The target is a DUF3168 domain-containing protein from Streptomyces.

Target sequence: MSTEQRPTHVSVQLTDCARDDAQAVFAALGRAFPLVVEPAGHGAGATDGRPTVWSTTVDVARSGGHVDGGPLTGAVIADLSGGYQAVGKVREALEECFHAEDKGSASGDQEMEIRLRITPRD

Starting binder sequence: QSLIEAFYDNYASEEGRERLRSRTRRRLRRELGAAAVSERMVNRVYLRIRRVMRELFVELLRRAAQ

Predicted complex (target, then binder):
Amino acid sequence: MSTEQRPTHVSVQLTDCARDDAQAVFAALGRAFPLVVEPAGHGAGATDGRPTVWSTTVDVARSGGHVDGGPLTGAVIADLSGGYQAVGKVREALEECFHAEDKGSASGDQEMEIRLRITPRD
Amino acid sequence: QSLIEAFYDNYASEEGRERLRSRTRRRLRRELGAAAVSERMVNRVYLRIRRVMRELFVELLRRAAQ
């Protein structure tokens, strides 16, 4: 149990998506940055209004190569939480793999949170 | 099941997050006075609450899978 977060860690929470789409987003992130923890989640894979919540943490201190994103079947809502620079790096990586639309943000002293709607890239 | 829906509704959905932020603002203004409360201060508390709730939720998911 830990409430402490390193400056290079970004918490990634995915909601409102199919299980396979959540796995595809996490796989793309894992190729760009090491995952600090195994992704954990709940959801039967249905997107018909039933809640899905999937979570992991990435470490942007080390980066892998650039990779193409996998196919998505629908939209994924992603919440990114962490330091300003670290969150920016995760957003950039997601924009390389997918189309991402900003859905809002909240900025504190040392941390921020952004919400993205992620869809297949054209 | 209902725990998943409660977490989503209160801490993950757009509407739930805005309600949490609004309640946080009201509490801080009541306790410190409106002139002492900035949006950054509100967000600092809001983000900490969300982080704690997210971590608790993940722990509950992990235990349920065990």
């Amino acid at each position: 149990m830990s409430t402490e977060q390193r400056p290079t860690h970004v918490s990634v929470q995915l909601t409102d998506c199919a299980r396979d789409d959540a796995q595809a987003v996490f796989a793309a992130l894992g190729r760009a940055f090491p995952l600090v923890v195994e992704p954990a989640g709940h959801g039967a894979g249905a997107t018909d209004g039933r809640p899905t919540v999937w979570s992991t943490t990435v470490d942007v201190a080390r980066s892998g190569g650039h990779v193409d994103g996998g196919p998505l079947t629908g939209a994924v809502i992603a919440d990114l939480s962490g330091g300003y620079q670290a969150v920016g790096k995760v957003r950039e990586a997601l924009e390389e793999c997918f189309h991402a639309e900003d859905k809002g943000s909240a900025s504190g002293d040392q941390e921020m949170e952004i919400r993205l709607r992620i869809t297949p890239r054209d | 099941q209902s725990l998943i829906e409660a977490f989503y509704d209160n801490y993950a959905s757009e509407e739930g997050r805005e309600r949490l932020r609004s309640r946080t603002r009201r509490r801080l203004r009541r306790e410190l006075g409106a002139a002492a409360v900035s949006e950054r201060m509100v967000n600092r508390v809001y983000l900490r609450i969300r982080r704690v709730m997210r971590e608790l939720f993940v722990e509950l998911l992990r235990r349920a899978a065990q």

Every structure and effect on binding described here was computed, and none was measured in an experiment.

## I4H and R51Y

The double swap I4H and R51Y was predicted to impair binding severely. In the binder's first helix, Ile4 had rested against target His42, while Arg51 in the third helix had formed a salt bridge with target Glu111. Tyrosine cannot supply that positive charge, but the variant could not be placed reliably on the target, and neither swap could be singled out.

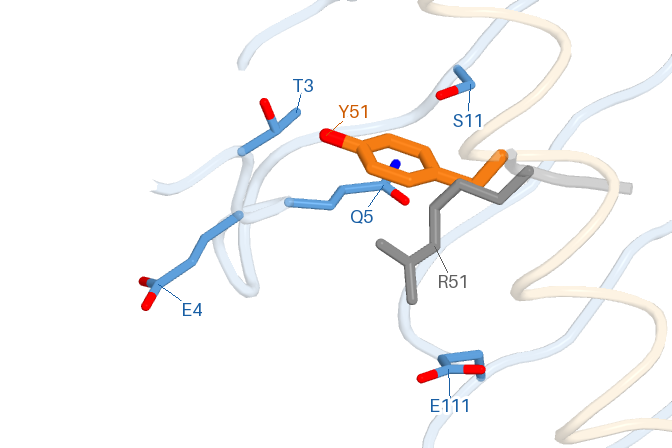
R51Y near target Glu111, with the old side chain in gray, the new one in orange and target residues in blue. Here and below, any dashes link polar atoms that lie close in one sampled model; some don't hold up in repeat predictions, and the text doesn't count them.

## A12R

With A12R, in the first helix, predicted binding was weaker. Arg12 kept alanine's backbone hydrogen bond to target Arg115, and added a hydrogen bond to target Thr15 and a salt bridge to Asp16. However, it brought a positive charge close to Arg115, the binder shifted, and binder Tyr8 lost its hold on target Asp16 and Pro51. The new contacts apparently did not repay that disturbance.

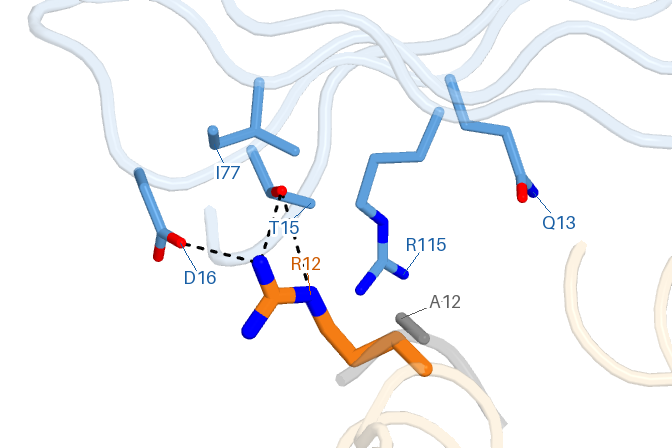
A12R beside target Thr15, Asp16 and Arg115.

## F7D

The F7D variant was predicted to bind more weakly. Phe7 had only grazed target Gln13 and Val53, and aspartate made no lasting contact. Its first-helix neighbors also suffered: Ile4 left target His42, and Tyr8 left target Asp16. The ring may have helped to seat this helix.

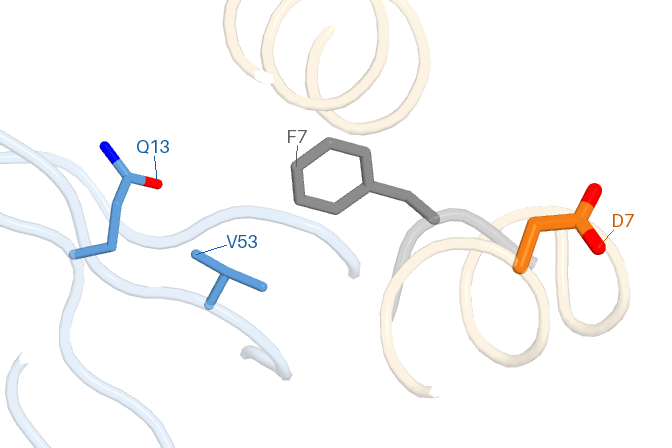
F7D with target Gln13 and Val53.

## Q1H and R17G

Together, Q1H and R17G made predicted binding much weaker, leaving no trustworthy model of the complex. The binder's terminal Gln1 had merely brushed target His42, whereas Arg17 in the second helix had paired with target Glu113 and lain against Arg115. Glycine removes that side chain and tends to destabilize helices, making it the likelier, though unproven, cause.

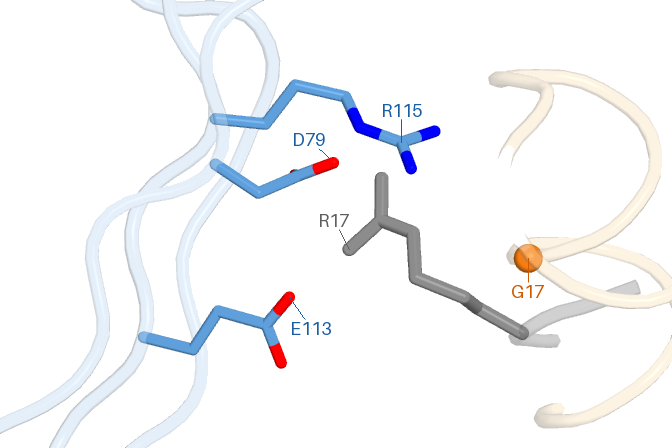
R17G near target Asp79, Glu113 and Arg115.

## F7H and S13Q

Combining F7H with S13Q was predicted to impair binding. His7 lost phenylalanine's light touch on target Gln13 and Val53, and Gln13 in the binder's loop lost serine's on target Arg115. Binder Glu14 gained a salt bridge to Arg115, but Tyr8 and Arg40 lost packing against target Asp16 and Gly108–Asp109, respectively. A more polar ring may suit position 7 poorly, although the swaps were not separated.

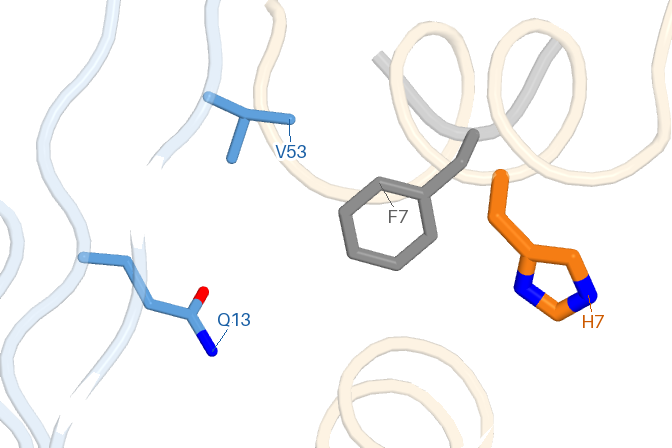
F7H with target Gln13 and Val53.

## L61Y

Predicted binding was weaker after L61Y, late in the third helix. Leucine had lain against target Gly41; tyrosine kept that contact, hydrogen-bonded to the Gly41 backbone and reached Ala40. Binder Val58 and Glu14 also gained contacts, so the contacts did not explain the decline.

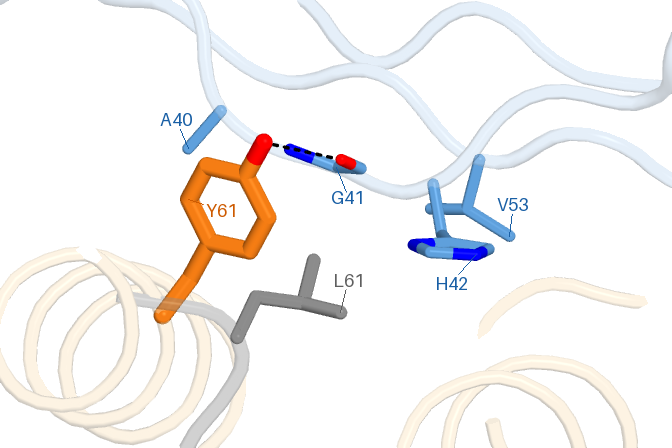
L61Y beside target Ala40, Gly41 and His42.

## R40N and R54Y

The variant carrying R40N and R54Y, both in the third helix, was predicted to bind more weakly. Arg40 had formed a salt bridge with Asp109 in a target loop, which the shorter, neutral asparagine scarcely reached. Tyr54 traded arginine's hydrogen bond to target Ser11 for packing against Gln13 and Val53. Either lost polar interaction could have mattered.

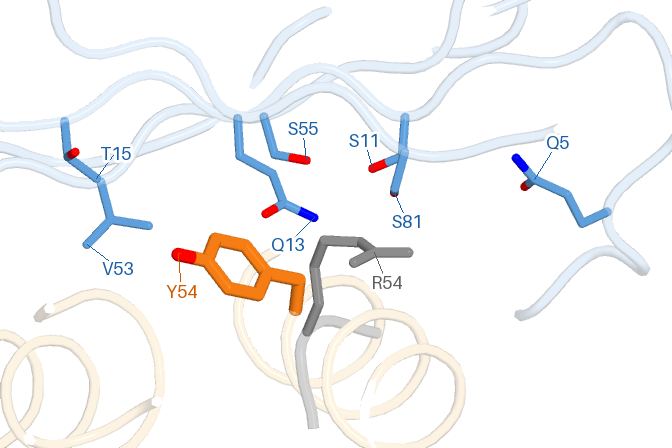
R54Y among target Ser11, Gln13 and Val53.

## Y8D and F57D

Introducing Y8D and F57D was predicted to impair binding greatly, and no dependable bound arrangement emerged. Binder Tyr8 had nestled against target Thr15, Asp16 and Pro51 and hydrogen-bonded to Asp16, while Phe57 in the third helix had covered target Val53. The pair of swaps removed both aromatic surfaces and probably put like charges together at Asp16.

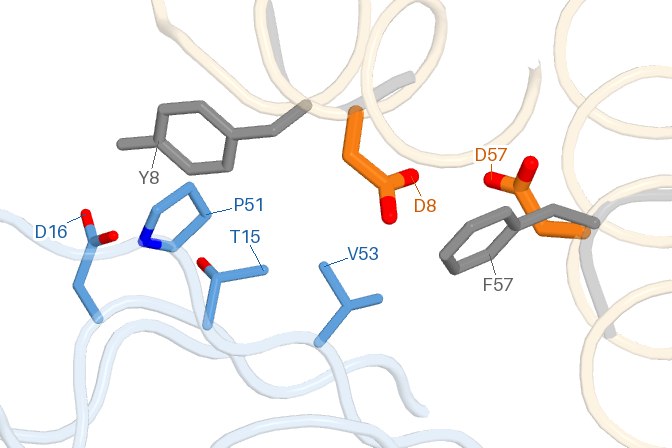
Y8D and F57D laid onto the parent's pose, with target Thr15, Asp16, Pro51 and Val53.

## L47N

L47N alone was enough to make predicted binding far weaker, with the binder's position left uncertain. Leu47, midway along the third helix, had lain across target Glu111, Met112 and Glu113. Even charged residues offer nonpolar surface along their stems, and leucine probably covered it in a way that the small, polar asparagine could not.

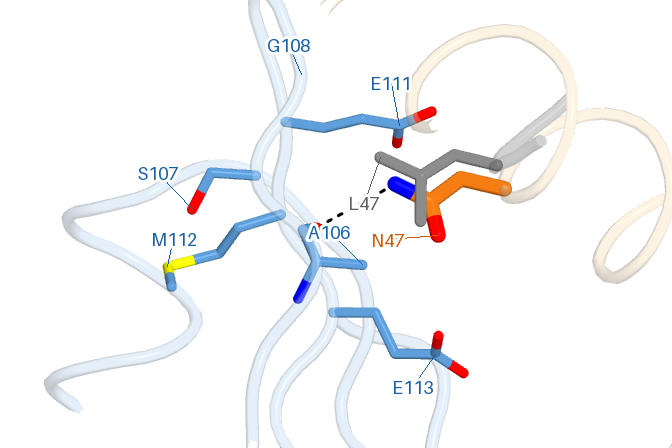
L47N beside target Glu111, Met112 and Glu113.

## R17H and E55D

The swaps R17H and E55D were predicted to impair binding. His17 stayed against target Arg115 and hydrogen-bonded to it and to Asp79, but lacked arginine's salt bridge to Glu113. In the third helix, the shorter Asp55 gave up glutamate's contact with target Thr3. Binder Tyr8 and Arg40 also lost packing, so the cost could not be assigned to one site.

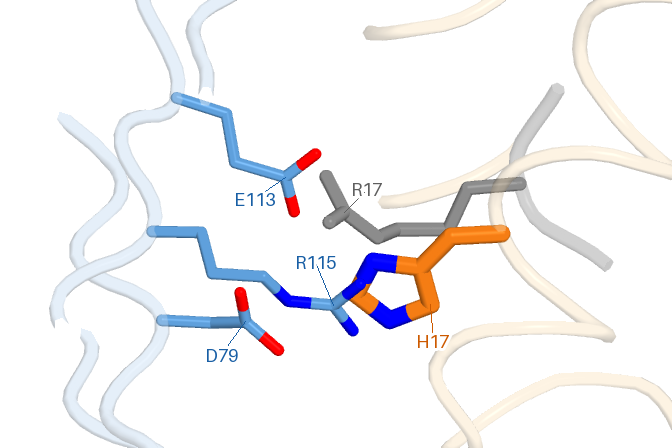
R17H with target Asp79, Glu113 and Arg115.

## R17D and R44P

With R17D and R44P, the binder was predicted to bind far more weakly and had no well-defined place on the target. Arg17 and Arg44 had formed salt bridges with target Glu113 and Asp109, respectively. Aspartate reversed the charge facing an acidic patch, and proline may have distorted the third helix as well as removing a bridge.

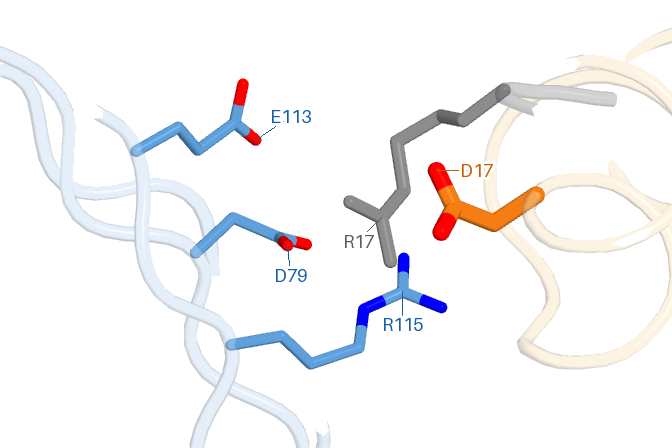
R17D near target Asp79, Glu113 and Arg115.

## E55L

Predicted binding was weaker with E55L. Leucine touched target Thr3 as glutamate had, so its greater hydrophobicity brought no new partner. Farther away, binder Tyr8 lost packing against target Asp16, and Arg17 against target Arg115. The local contacts did not show why.

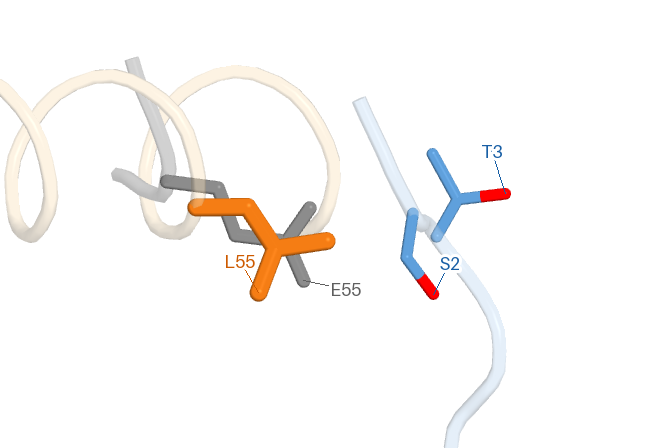
E55L beside target Ser2 and Thr3.

## I4V

I4V left predicted binding essentially unchanged. Valine met target His42 as isoleucine had, suggesting that a smaller branched, nonpolar side chain sufficed here. The swap was not retained, and the starting binder remained the parent sequence.

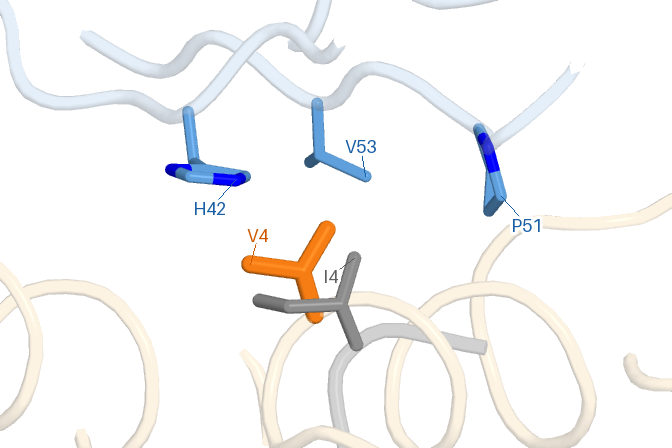
I4V with target His42, Pro51 and Val53.

## Y46W

The third-helix swap Y46W was predicted to improve binding. Tryptophan kept tyrosine's packing against target Ala106 but lost its contact and hydrogen bond with Glu113. Binder Arg44 settled against target Asp109, Leu47 reached target Ser107, and Glu14 paired with target Arg115, while Arg40 and Asn43 lost packing. The broader ring may have seated the helix better on the target's strand, though this mixed exchange offered no clear explanation. The variant became the parent sequence.

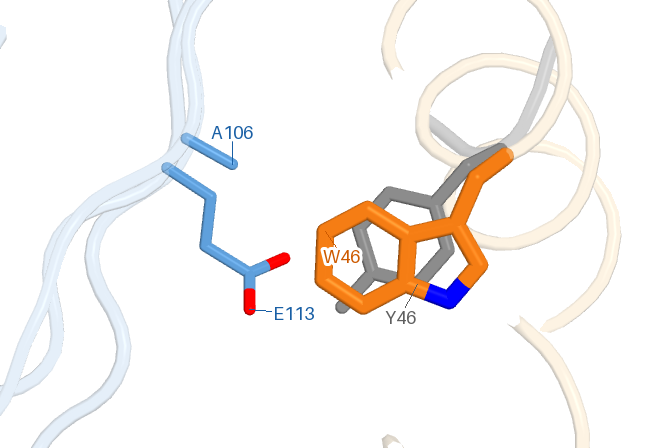
Y46W with target Ala106 and Glu113.

## E14D and N43D

Adding E14D and N43D made predicted binding stronger still. In the second helix, Asp14 preserved glutamate's salt bridge to target Arg115 with a shorter side chain. In the third, Asp43 sat against target Ala106, which asparagine had only skimmed in the parent, and binder Leu47 also reached Ala106. A less flexible bridge or closer packing could account for the gain. Both swaps were carried forward.

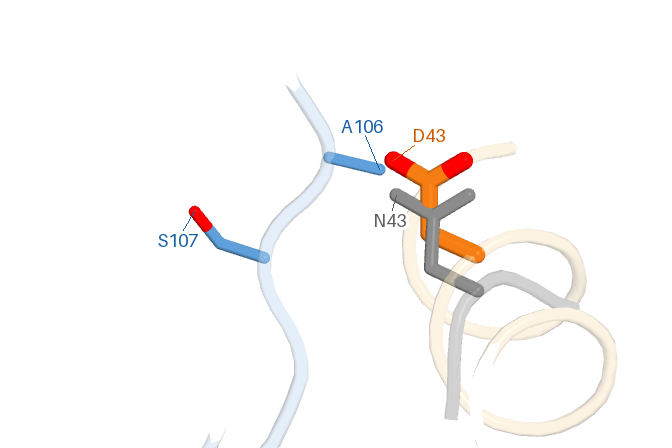
N43D beside target Ala106 and Ser107.

## M53F and V58Q

The third-helix pair M53F and V58Q was predicted to impair binding. Neither methionine nor phenylalanine at position 53 engaged the target consistently. Val58 had lightly touched target Ser55, and glutamine hydrogen-bonded to both Ser55 and Ser11. Binder Arg54, however, lost its hold on Ser11, and Ala12 its packing against target Thr15. Gln58 may simply have competed with Arg54 for a partner.

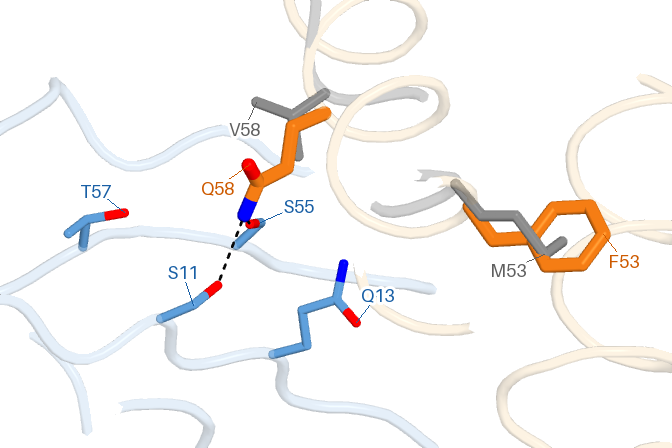
V58Q and M53F, with target Ser11, Gln13 and Ser55.

## R17P

The R17P variant was predicted to bind more weakly. Proline lost the salt bridge to target Glu113 and hardly reached Arg115. Binder Tyr11 and Ser13 gained backbone hydrogen bonds to Arg115, but the salt bridges from binder Asp14 to Arg115 and from Arg50 to target Asp79 disappeared. Arginine probably supported this network of charges, and proline may also have disturbed the second helix.

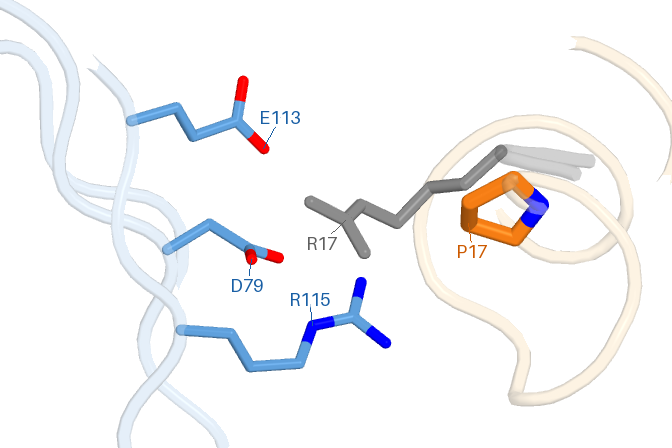
R17P near target Asp79, Glu113 and Arg115.

## F57I

F57I was predicted to impair binding. Phe57 no longer made persistent contact with the target in the parent sequence, and isoleucine made none either. Yet binder Arg54, one helical turn away, lost its hydrogen bond and packing with target Ser11, suggesting that the ring had helped position this part of the helix.

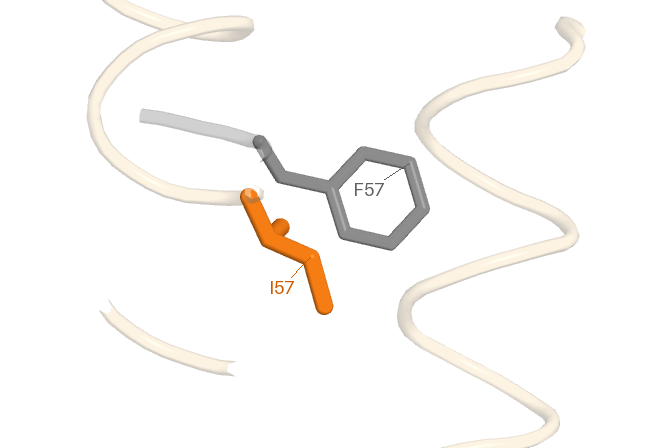
F57I, with no target residue close enough to be drawn.

## The resulting binder

The best design carried E14D, N43D and Y46W. It was predicted to bind much more tightly than the starting binder, with a confidently modelled interface.

Final binder sequence: QSLIEAFYDNYASDEGRERLRSRTRRRLRRELGAAAVSERMVDRVWLRIRRVMRELFVELLRRAAQ

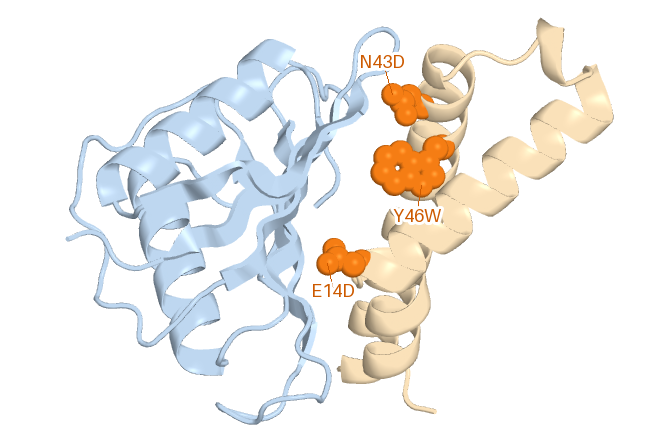
The final complex, with the target in pale blue, the binder in pale orange and the side chains changed from the start as orange spheres.

## What the predictions favor

The predictions favored nonpolar packing along the target's strands, surrounded by complementary charges. Binder Leu47, against target Ala106, Ser107 and Glu111, had the clearest support as an anchor, with Trp46 and Asp43 joining it at Ala106. In the first helix, the favored arrangement had isoleucine or valine at position 4 against target His42, Phe7 against Val53, Tyr8 against Thr15, Asp16 and Pro51, and a small residue at position 12.

The target's acidic groups were met by binder arginines: Arg17 at Glu113, Arg50 at Asp79 and Glu113, Arg48 at Asp109, and Arg51 at Glu111. Of these, only Arg17 was replaced on its own. Binder Asp14 and Glu5 complemented target Arg115 and Arg50, respectively, and binder Arg54 hydrogen-bonded to target Ser11 and Ser81.

The predictions argued against asparagine at binder position 47, loss of Arg17, and replacement of Phe7 or Phe57, even where those rings made little direct contact. Larger polar side chains at positions 12, 58 and 61 added hydrogen bonds, yet each appeared in a variant with weaker predicted binding, so a new contact was no guarantee of a better interface.